# Editing a minibinder against a response regulatory domain

The target is a response regulatory domain-containing protein from unclassified Nitrososphaerota.

Its sequence, possibly a single domain of the protein: MSTHLRILIAEDEDKIAESYRIVLKSSGHEVKITKDGQSCVDAYMEELKRIRQERKPANYSKDQQVYTPFDVVLMDYRMPVMDGMEAARRILTAVPGQRIVFASAYLKETLLDSLRHLNRIIELISKPFSLDQLVAVVEDEHLYNQLQKLNVDC

The starting design, a 68-residue minibinder: MKENIKYKILIKLIKRAFKLYRENGGDKKEIKKEFLSIVYELYKEAKKEVDEKVKKEFRELIKEVKSV

Predicted structure:
């Protein structure tokens, strides 16, 4: 049985963002689209506020007191207004365990900048990628689970 | 050792990215150059901190990228 994921997407090009929404929704996921890094952070923080105001026991796991606002944040590395690195920094400051996946045509820059500027290993998917590959990466939590163990211990 | 685990995960991440690129039929010469640059830079830092098993994993990754 496939899991249902809540996915926040930051992608500034409308047709690309729509193609992501369509394929991810058809795979059974909930998707929210934002068009730049600032809008992404704003949507993230609004959802974080909402779930923190809900104090139902079903919203907690025994390993966490509060679920993350989204299961994954898919973030274009280069965006207008605020780039993906700064958006990721703000999100991870608020919720250190949030799964973030960068989409980038600049593989080396993206990887090294996240290590050097966020002091974190952040998942990435290199452009170009197919929509099937996007779904496969988003649904595969294996690397994220390993990263959670490493990042939490630090 | 924490650094051994860190670099093993980085190797897995790079392998996933490399596999995706090869599946999409991108410019092999440009991607080979980019992946070698990344791996060499990480290996230079890792050599100071990791055991021989992780060093071997880096060398095998370099060989894999070169074989394309």

The target site combines a leucine-rich stretch (Leu107 to Leu115), a strand and its flanking loops (Ile121 to Ser130), and helical surfaces from Gln133 to Leu150. The binder meets it with its first two helices.

All structures and outcomes here are computed predictions, not measurements. Each variant edits the binder and is compared with the parent, the best design so far.

## Variant 1

Do leucine in place of Ile9, asparagine in place of Leu20 and alanine in place of Ile38 improve complementarity with the target? Yes, predicted binding improves, and this becomes the parent.

Asn20 hydrogen-bonds to target Gln133, where leucine only packed, so an amide may suit this polar neighbour. Leu9 keeps target Gln146, Leu147 and Leu150 but leaves Ile121, while the smaller Ala38 keeps Lys108 but leaves Leu107. No edit can be credited alone.

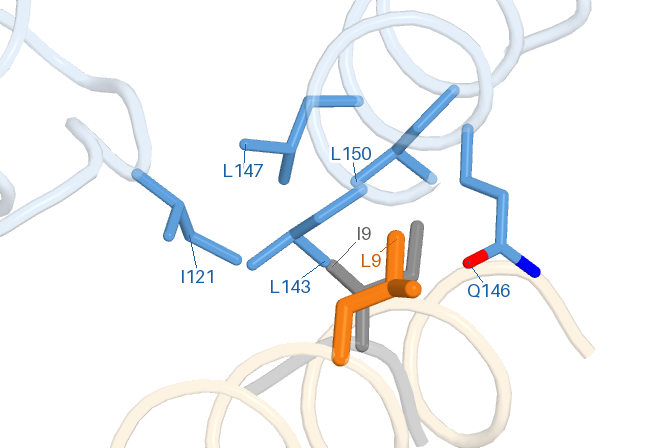
Leucine (orange) in place of Ile9 (gray), with target Ile121, Gln146, Leu147 and Leu150 in blue. Only one of the repeated predictions is pictured each time, with dashes for its possible hydrogen bonds; the discussion ignores those that don't recur across predictions.

## Variant 2

With serine in place of both Asn20 and Asn24, and tryptophan in place of Ala38, does the binder hold on any differently? Yes, its predicted hold is far weaker.

No reliable bound arrangement emerges. Both parent asparagines hydrogen-bond to target Gln133, which serine may be too short to reach, and tryptophan may crowd target Lys108.

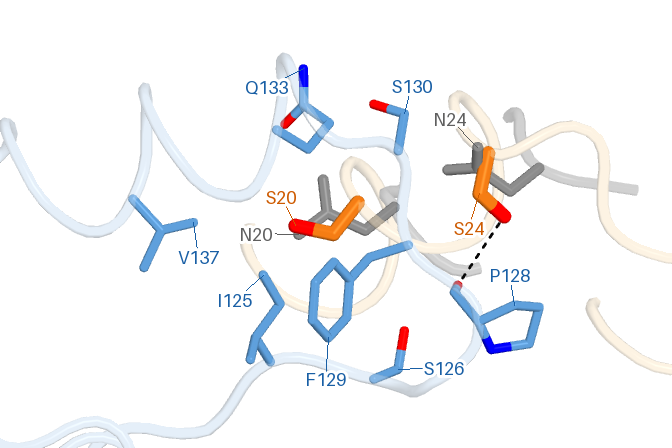
Serine in place of Asn20 and Asn24, with target Pro128, Ser130 and Gln133.

## Variant 3

Do leucine in place of Lys2, asparagine in place of Arg16 and threonine in place of Glu34 do anything to binding? Yes, they are predicted to weaken it greatly.

The binder cannot be placed with confidence. Possible costs are Arg16's salt bridge to target Glu123 and Glu34's hydrogen bonds to the target backbone at Leu107 and Lys108.

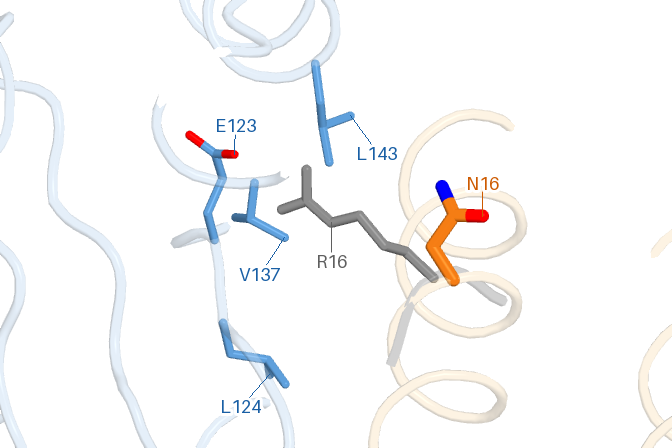
Asparagine in place of Arg16, laid onto the parent's pose near target Glu123 and Val137.

## Variant 4

Do valine in place of Arg16 and serine in place of Asn24 improve the fit? No, predicted binding worsens.

Short, uncharged Val16 loses both target Glu123 and Val137. Ser24 bonds to the backbone of target Pro128 but gives up asparagine's bonds to Ser130 and Gln133. Either loss could explain the decline.

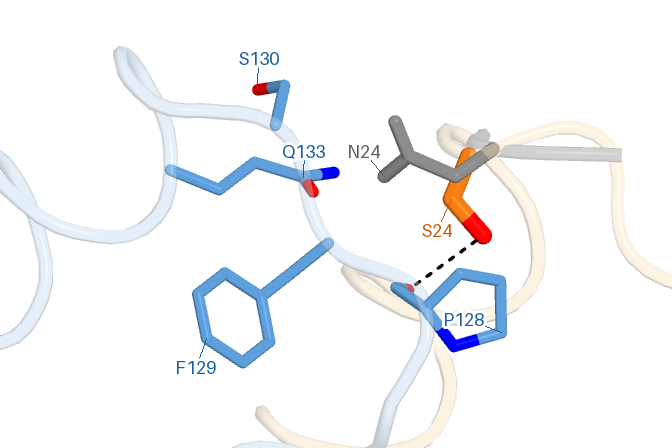
Serine in place of Asn24, with target Pro128, Phe129, Ser130 and Gln133.

## Variant 5

Does the hold change with glutamine in place of Leu9, leucine in place of Arg16, threonine in place of Lys19 and tryptophan in place of Ala38? Yes, the modelled hold drops sharply.

The complex is too uncertain to read. Lys19 only grazes target Gln133 in the parent, so likelier causes are the missing charge at 16, polarity at 9 or bulk at 38.

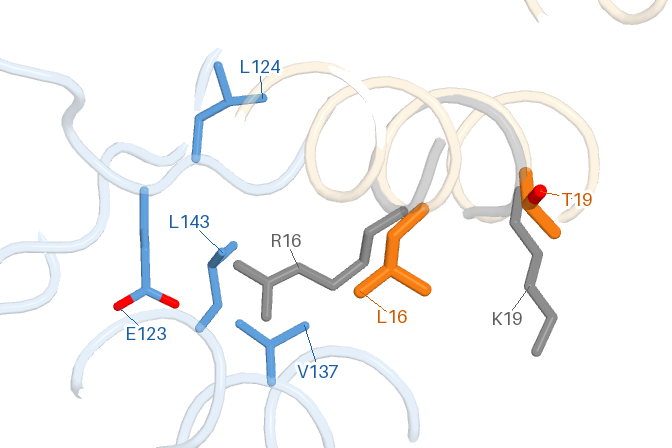
Leucine in place of Arg16 and threonine in place of Lys19, overlaid on the parent's pose near target Glu123 and Val137.

## Variant 6

Do serine in place of Leu10 and proline in place of Lys12 affect binding at all? Yes, computed binding is far weaker.

Leu10 rests against target Leu115 and Ile121, whereas serine merely brushes Ile121. Pro12 meets target Leu143 but loses lysine's hydrogen bond to Gln146. Lacking a backbone amide hydrogen, proline may also distort the first helix.

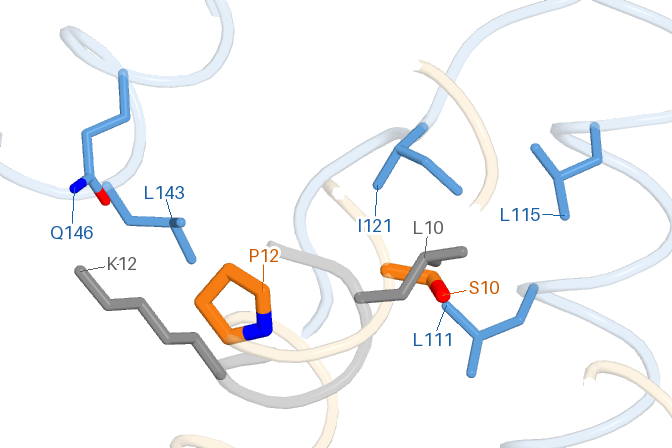
Serine in place of Leu10 and proline in place of Lys12, with target Leu115, Ile121, Leu143 and Gln146.

## Variant 7

Do methionine in place of Leu13, proline in place of Ala17, lysine in place of Asn24 and alanine in place of Glu34 improve complementarity? No, predicted binding is much worse.

There is no dependable pose to inspect. Proline may bend the first helix, alanine cannot make Glu34's side-chain hydrogen bonds, and methionine may unsettle Leu13's place among target Leu111, Leu124 and Leu143.

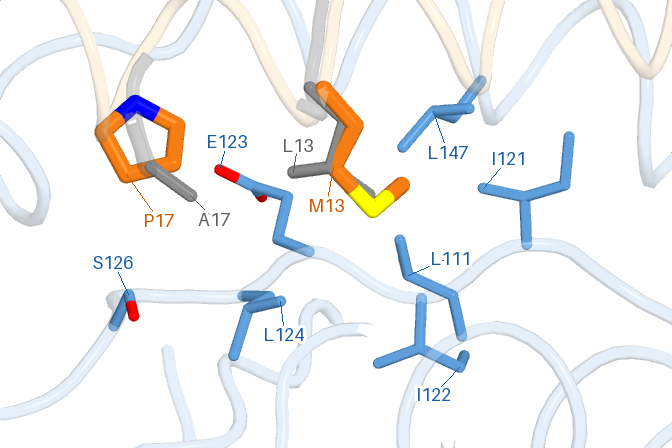
Methionine in place of Leu13 and proline in place of Ala17, with target Leu111, Glu123 and Leu124.

## Variant 8

With lysine in place of Arg16 and tryptophan in place of Ala17, does the binder hold on differently? Yes, it is expected to lose much of its hold.

Lys16 keeps the charge yet loses the salt bridge to target Glu123, suggesting that arginine's reach and shape matter. Trp17 gains packing against target Leu107, Leu111 and Leu124, but may displace binder Leu13, which loses Leu111 and Glu123.

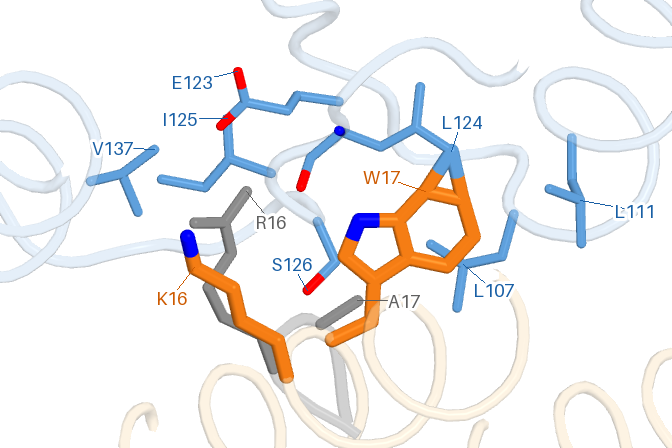
Lysine in place of Arg16 and tryptophan in place of Ala17, with target Leu107, Leu111, Glu123 and Leu124.

## Variant 9

Do glutamate in place of Lys6, tryptophan in place of Arg16 and tyrosine in place of Glu34 do anything to binding? Yes, they greatly weaken it in the prediction.

The binder's position is unresolved. Lys6 has little contact to lose, so suspicion falls more on the aromatic rings, which replace charged groups bonded to target Glu123 and the backbone of Leu107 and Lys108.

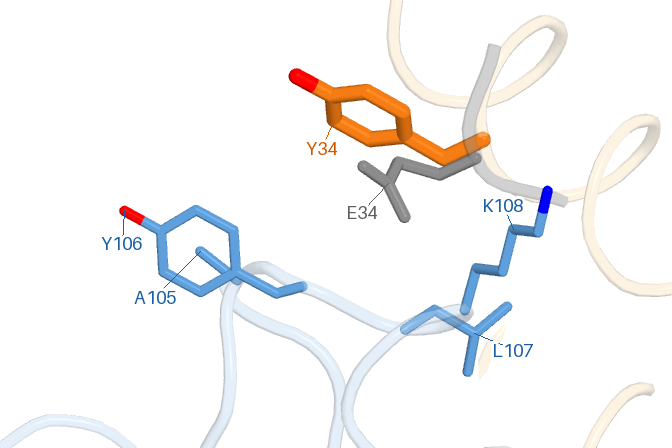
Tyrosine in place of Glu34, laid onto the parent's pose near target Tyr106, Leu107 and Lys108.

## Variant 10

Do glycine in place of Lys2 and glutamine in place of Leu9 improve the fit? No, computed binding worsens greatly.

Gly2 loses lysine's contacts with target Leu150 and Cys154. Gln9 still lies against target Leu147 and Leu150, probably a poor setting for a polar amide. Farther away, binder Glu34 loses its bonds to the target backbone.

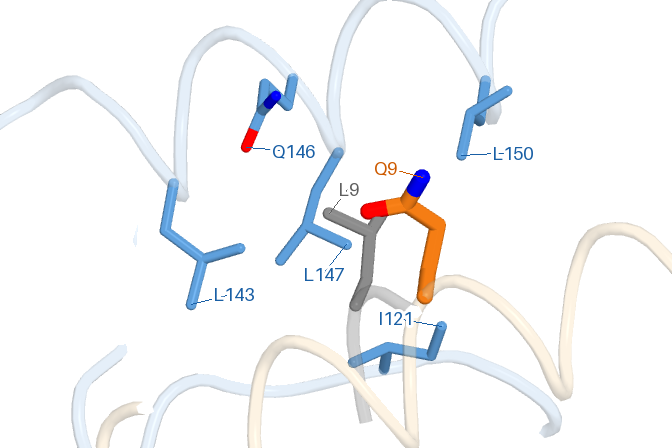
Glutamine in place of Leu9, with target Gln146, Leu147 and Leu150.

## Variant 11

Does the hold change with tryptophan in place of both Lys6 and Asn20, phenylalanine in place of Leu10 and methionine in place of Asn24? Yes, the predicted hold is far poorer.

No trustworthy complex results. Every edit adds bulk, which may crowd the first helix's binding face, and both asparagine amides that bond to target Gln133 disappear.

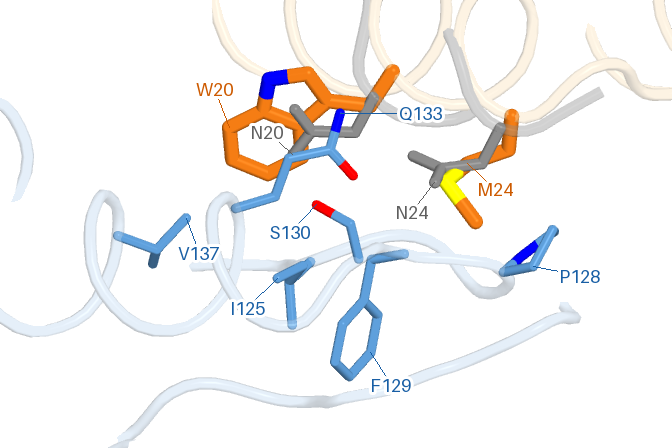
Tryptophan in place of Asn20 and methionine in place of Asn24, with target Ile125, Pro128 and Gln133.

## Variant 12

Do isoleucine in place of Lys12 and glutamate in place of Ala38 affect binding at all? Yes, modelled binding weakens sharply.

Ile12 loses the hydrogen bond to target Gln146. Glu38 gains one to the backbone of target Leu107, but may pay for bringing a charge against that leucine. Binder Leu9, Leu13 and Ile14 also lose some packing, despite gains nearby.

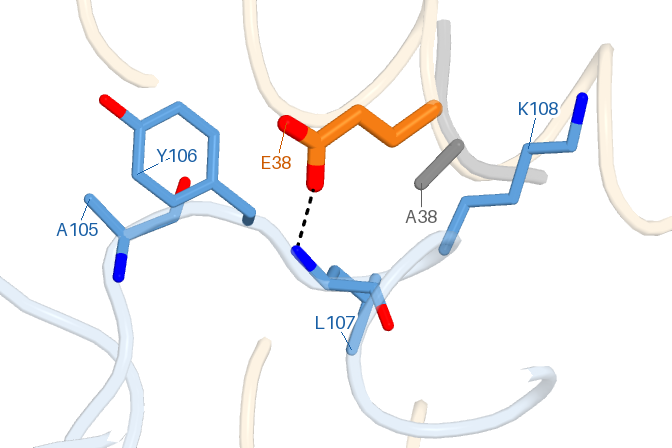
Glutamate in place of Ala38, with the parent laid onto the new pose near target Leu107 and Lys108.

## Variant 13

Do glutamine in place of Ala17, tryptophan in place of Tyr21 and alanine in place of Asn24 improve complementarity? No, predicted binding worsens.

Gln17 adds hydrogen bonds to the target strand's backbone at Leu124 and Ser126. However, Trp21 leaves target Lys127 and Pro128, and Ala24 only skims Pro128 and Gln133. Releasing this loop may outweigh the new bonds.

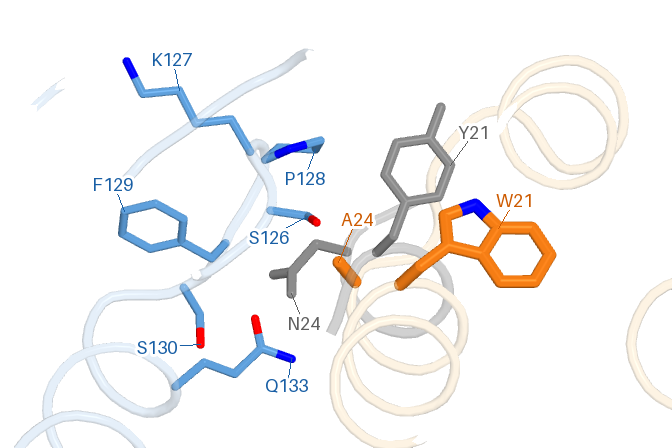
Tryptophan in place of Tyr21 and alanine in place of Asn24, with target Lys127, Pro128 and Gln133.

## Variant 14

With arginine in place of Lys2, leucine in place of Asn24, glutamine in place of Ile31 and leucine in place of Lys55, does the binder hold on differently? Yes, it is predicted to hold on better, and becomes the parent.

Leu24 covers target Pro128, Phe129 and Gln133 without asparagine's hydrogen bonds, suggesting those are dispensable in this combination. Gln31 bonds to target Ser126 and the Lys127 backbone, where isoleucine made no lasting contact. Arg2 adds a bond to the backbone of target Leu150, while Leu55, in the third helix, has no steady partner. Their contributions cannot be separated.

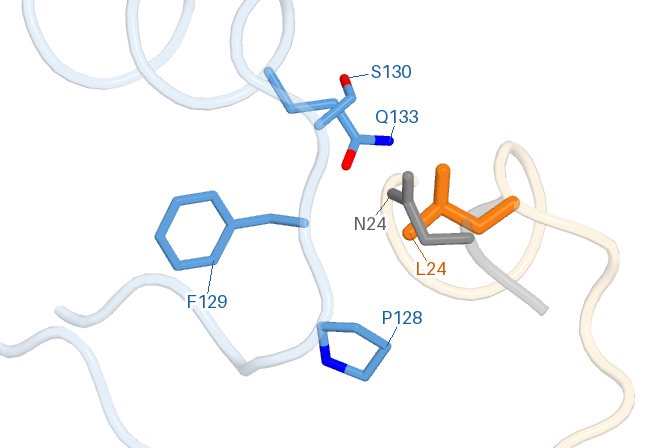
Leucine in place of Asn24, with target Pro128, Phe129 and Gln133.

## Variant 15

Do methionine in place of Phe35 and leucine in place of Glu45 do anything to binding? Not really; they are predicted to be about neutral, and the parent stays.

Met35 covers target Leu107 as phenylalanine does. Leu45 gives up a salt bridge to target Arg116 and hardly reaches Leu112, so that bridge may contribute little.

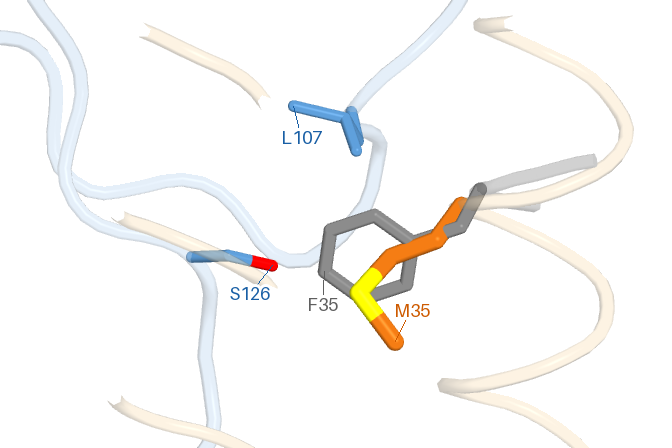
Methionine in place of Phe35, with target Leu107 and Ser126.

## Variant 16

Do lysine in place of Leu9, phenylalanine in place of Leu10, serine in place of Asn20 and glutamine in place of Leu42 improve the fit? No, expected binding is far worse.

Without a credible pose, the cause is uncertain. Lys9 would put a charge beside target Leu147 and Leu150, Phe10 may crowd Ile121, Ser20 offers Gln133 less surface, and Gln42 brings polarity near Leu112 and Leu115.

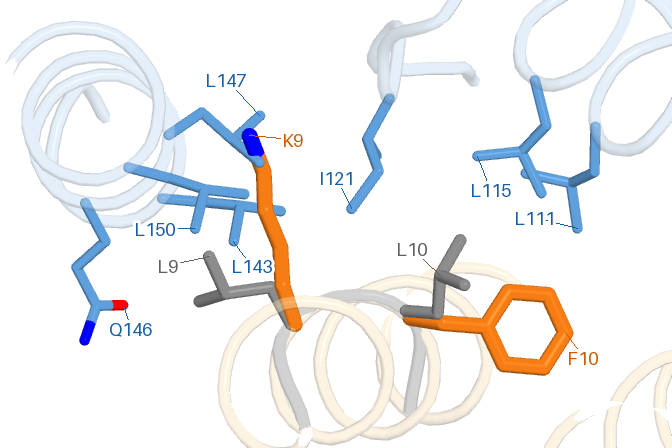
Lysine in place of Leu9 and phenylalanine in place of Leu10, overlaid on the parent's pose near target Ile121, Leu147 and Leu150.

## Variant 17

Does the hold change with aspartate in place of Lys28 and leucine in place of Glu45? Yes, the computed hold improves, and both edits carry forward.

The contacts do not explain this gain. Loop position 28 has no stable target contact before or after, and the salt bridges from binder Glu41 and Glu45 to target Arg116 both vanish. Leu45 also appears in the neutral variant 15, so the charge reversal at 28 may help, but it is never tested alone.

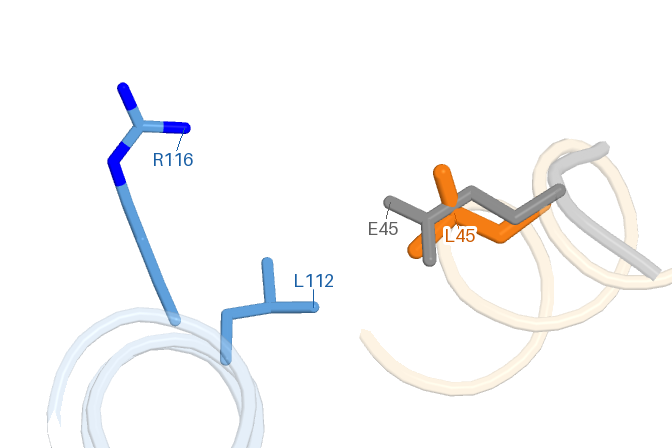
Leucine in place of Glu45, with target Leu112 and Arg116.

## Variant 18

Do isoleucine in place of Phe35 and phenylalanine in place of Leu42 affect binding at all? Yes, they are predicted to strengthen it, and both are kept.

Leu42 only grazes target Leu111, Leu112 and Leu115, whereas the larger ring settles against them. Ile35 preserves the contact with target Leu107. Fuller coverage of this hydrophobic patch is a plausible cause, although the edits come together and binder Leu13 and Ile14 lose Leu111.

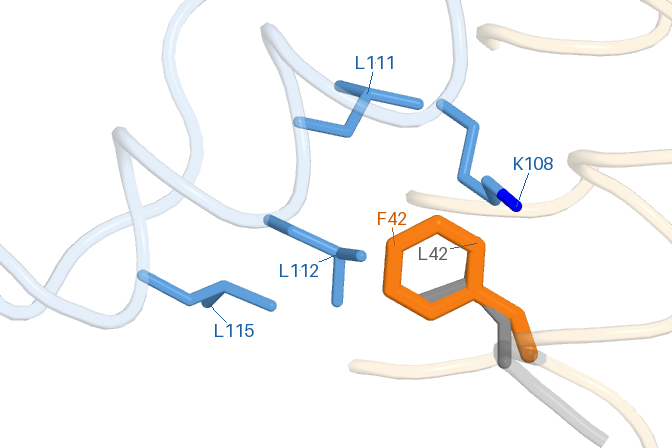
Phenylalanine in place of Leu42, with target Leu111, Leu112 and Leu115.

## The resulting design

Variant 18 is the best overall, with a confidently modelled interface and far better predicted binding than the start. It combines its own edits with those of variants 1, 14 and 17.

Its sequence: MRENIKYKLLIKLIKRAFKNYRELGGDDKEQKKEILSAVYEFYKLAKKEVDEKVLKEFRELIKEVKSV

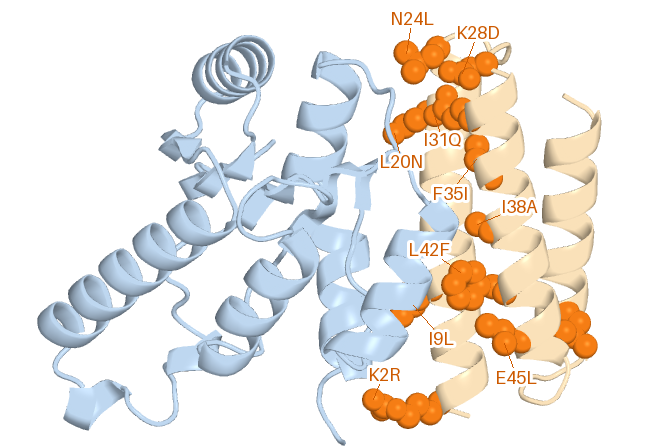
The final complex, with the target pale blue, the binder pale orange and side chains that differ from the start as orange spheres.

## What this target wants

Because the edits come in groups, preferences at single positions are inferences. On the binder's first helix, the predictions favor leucines at 9, 10 and 13, facing hydrophobic target residues such as Ile121, Leu124 and Leu147. Around them they favor specific polar partners: Arg16 for target Glu123, Lys12 for Gln146, Asn20 for Gln133 and Arg2 for the Leu150 backbone. Alanine suits position 17, and leucine at 24 can cover target Pro128.

On the second helix, they favor Gln31 beside the same target loop, Glu34 bonding to the target backbone, a small residue at 38, a hydrophobic one at 35 and phenylalanine at 42 against the target's leucine patch. Salt bridges to target Arg116 appear dispensable.

The predictions disfavor variants that replace Arg16, even with lysine, put proline in the first helix, bring polar side chains to 9 or 10, or add bulk or charge at 38. A new contact is no guarantee of better predicted binding when established ones are lost alongside it.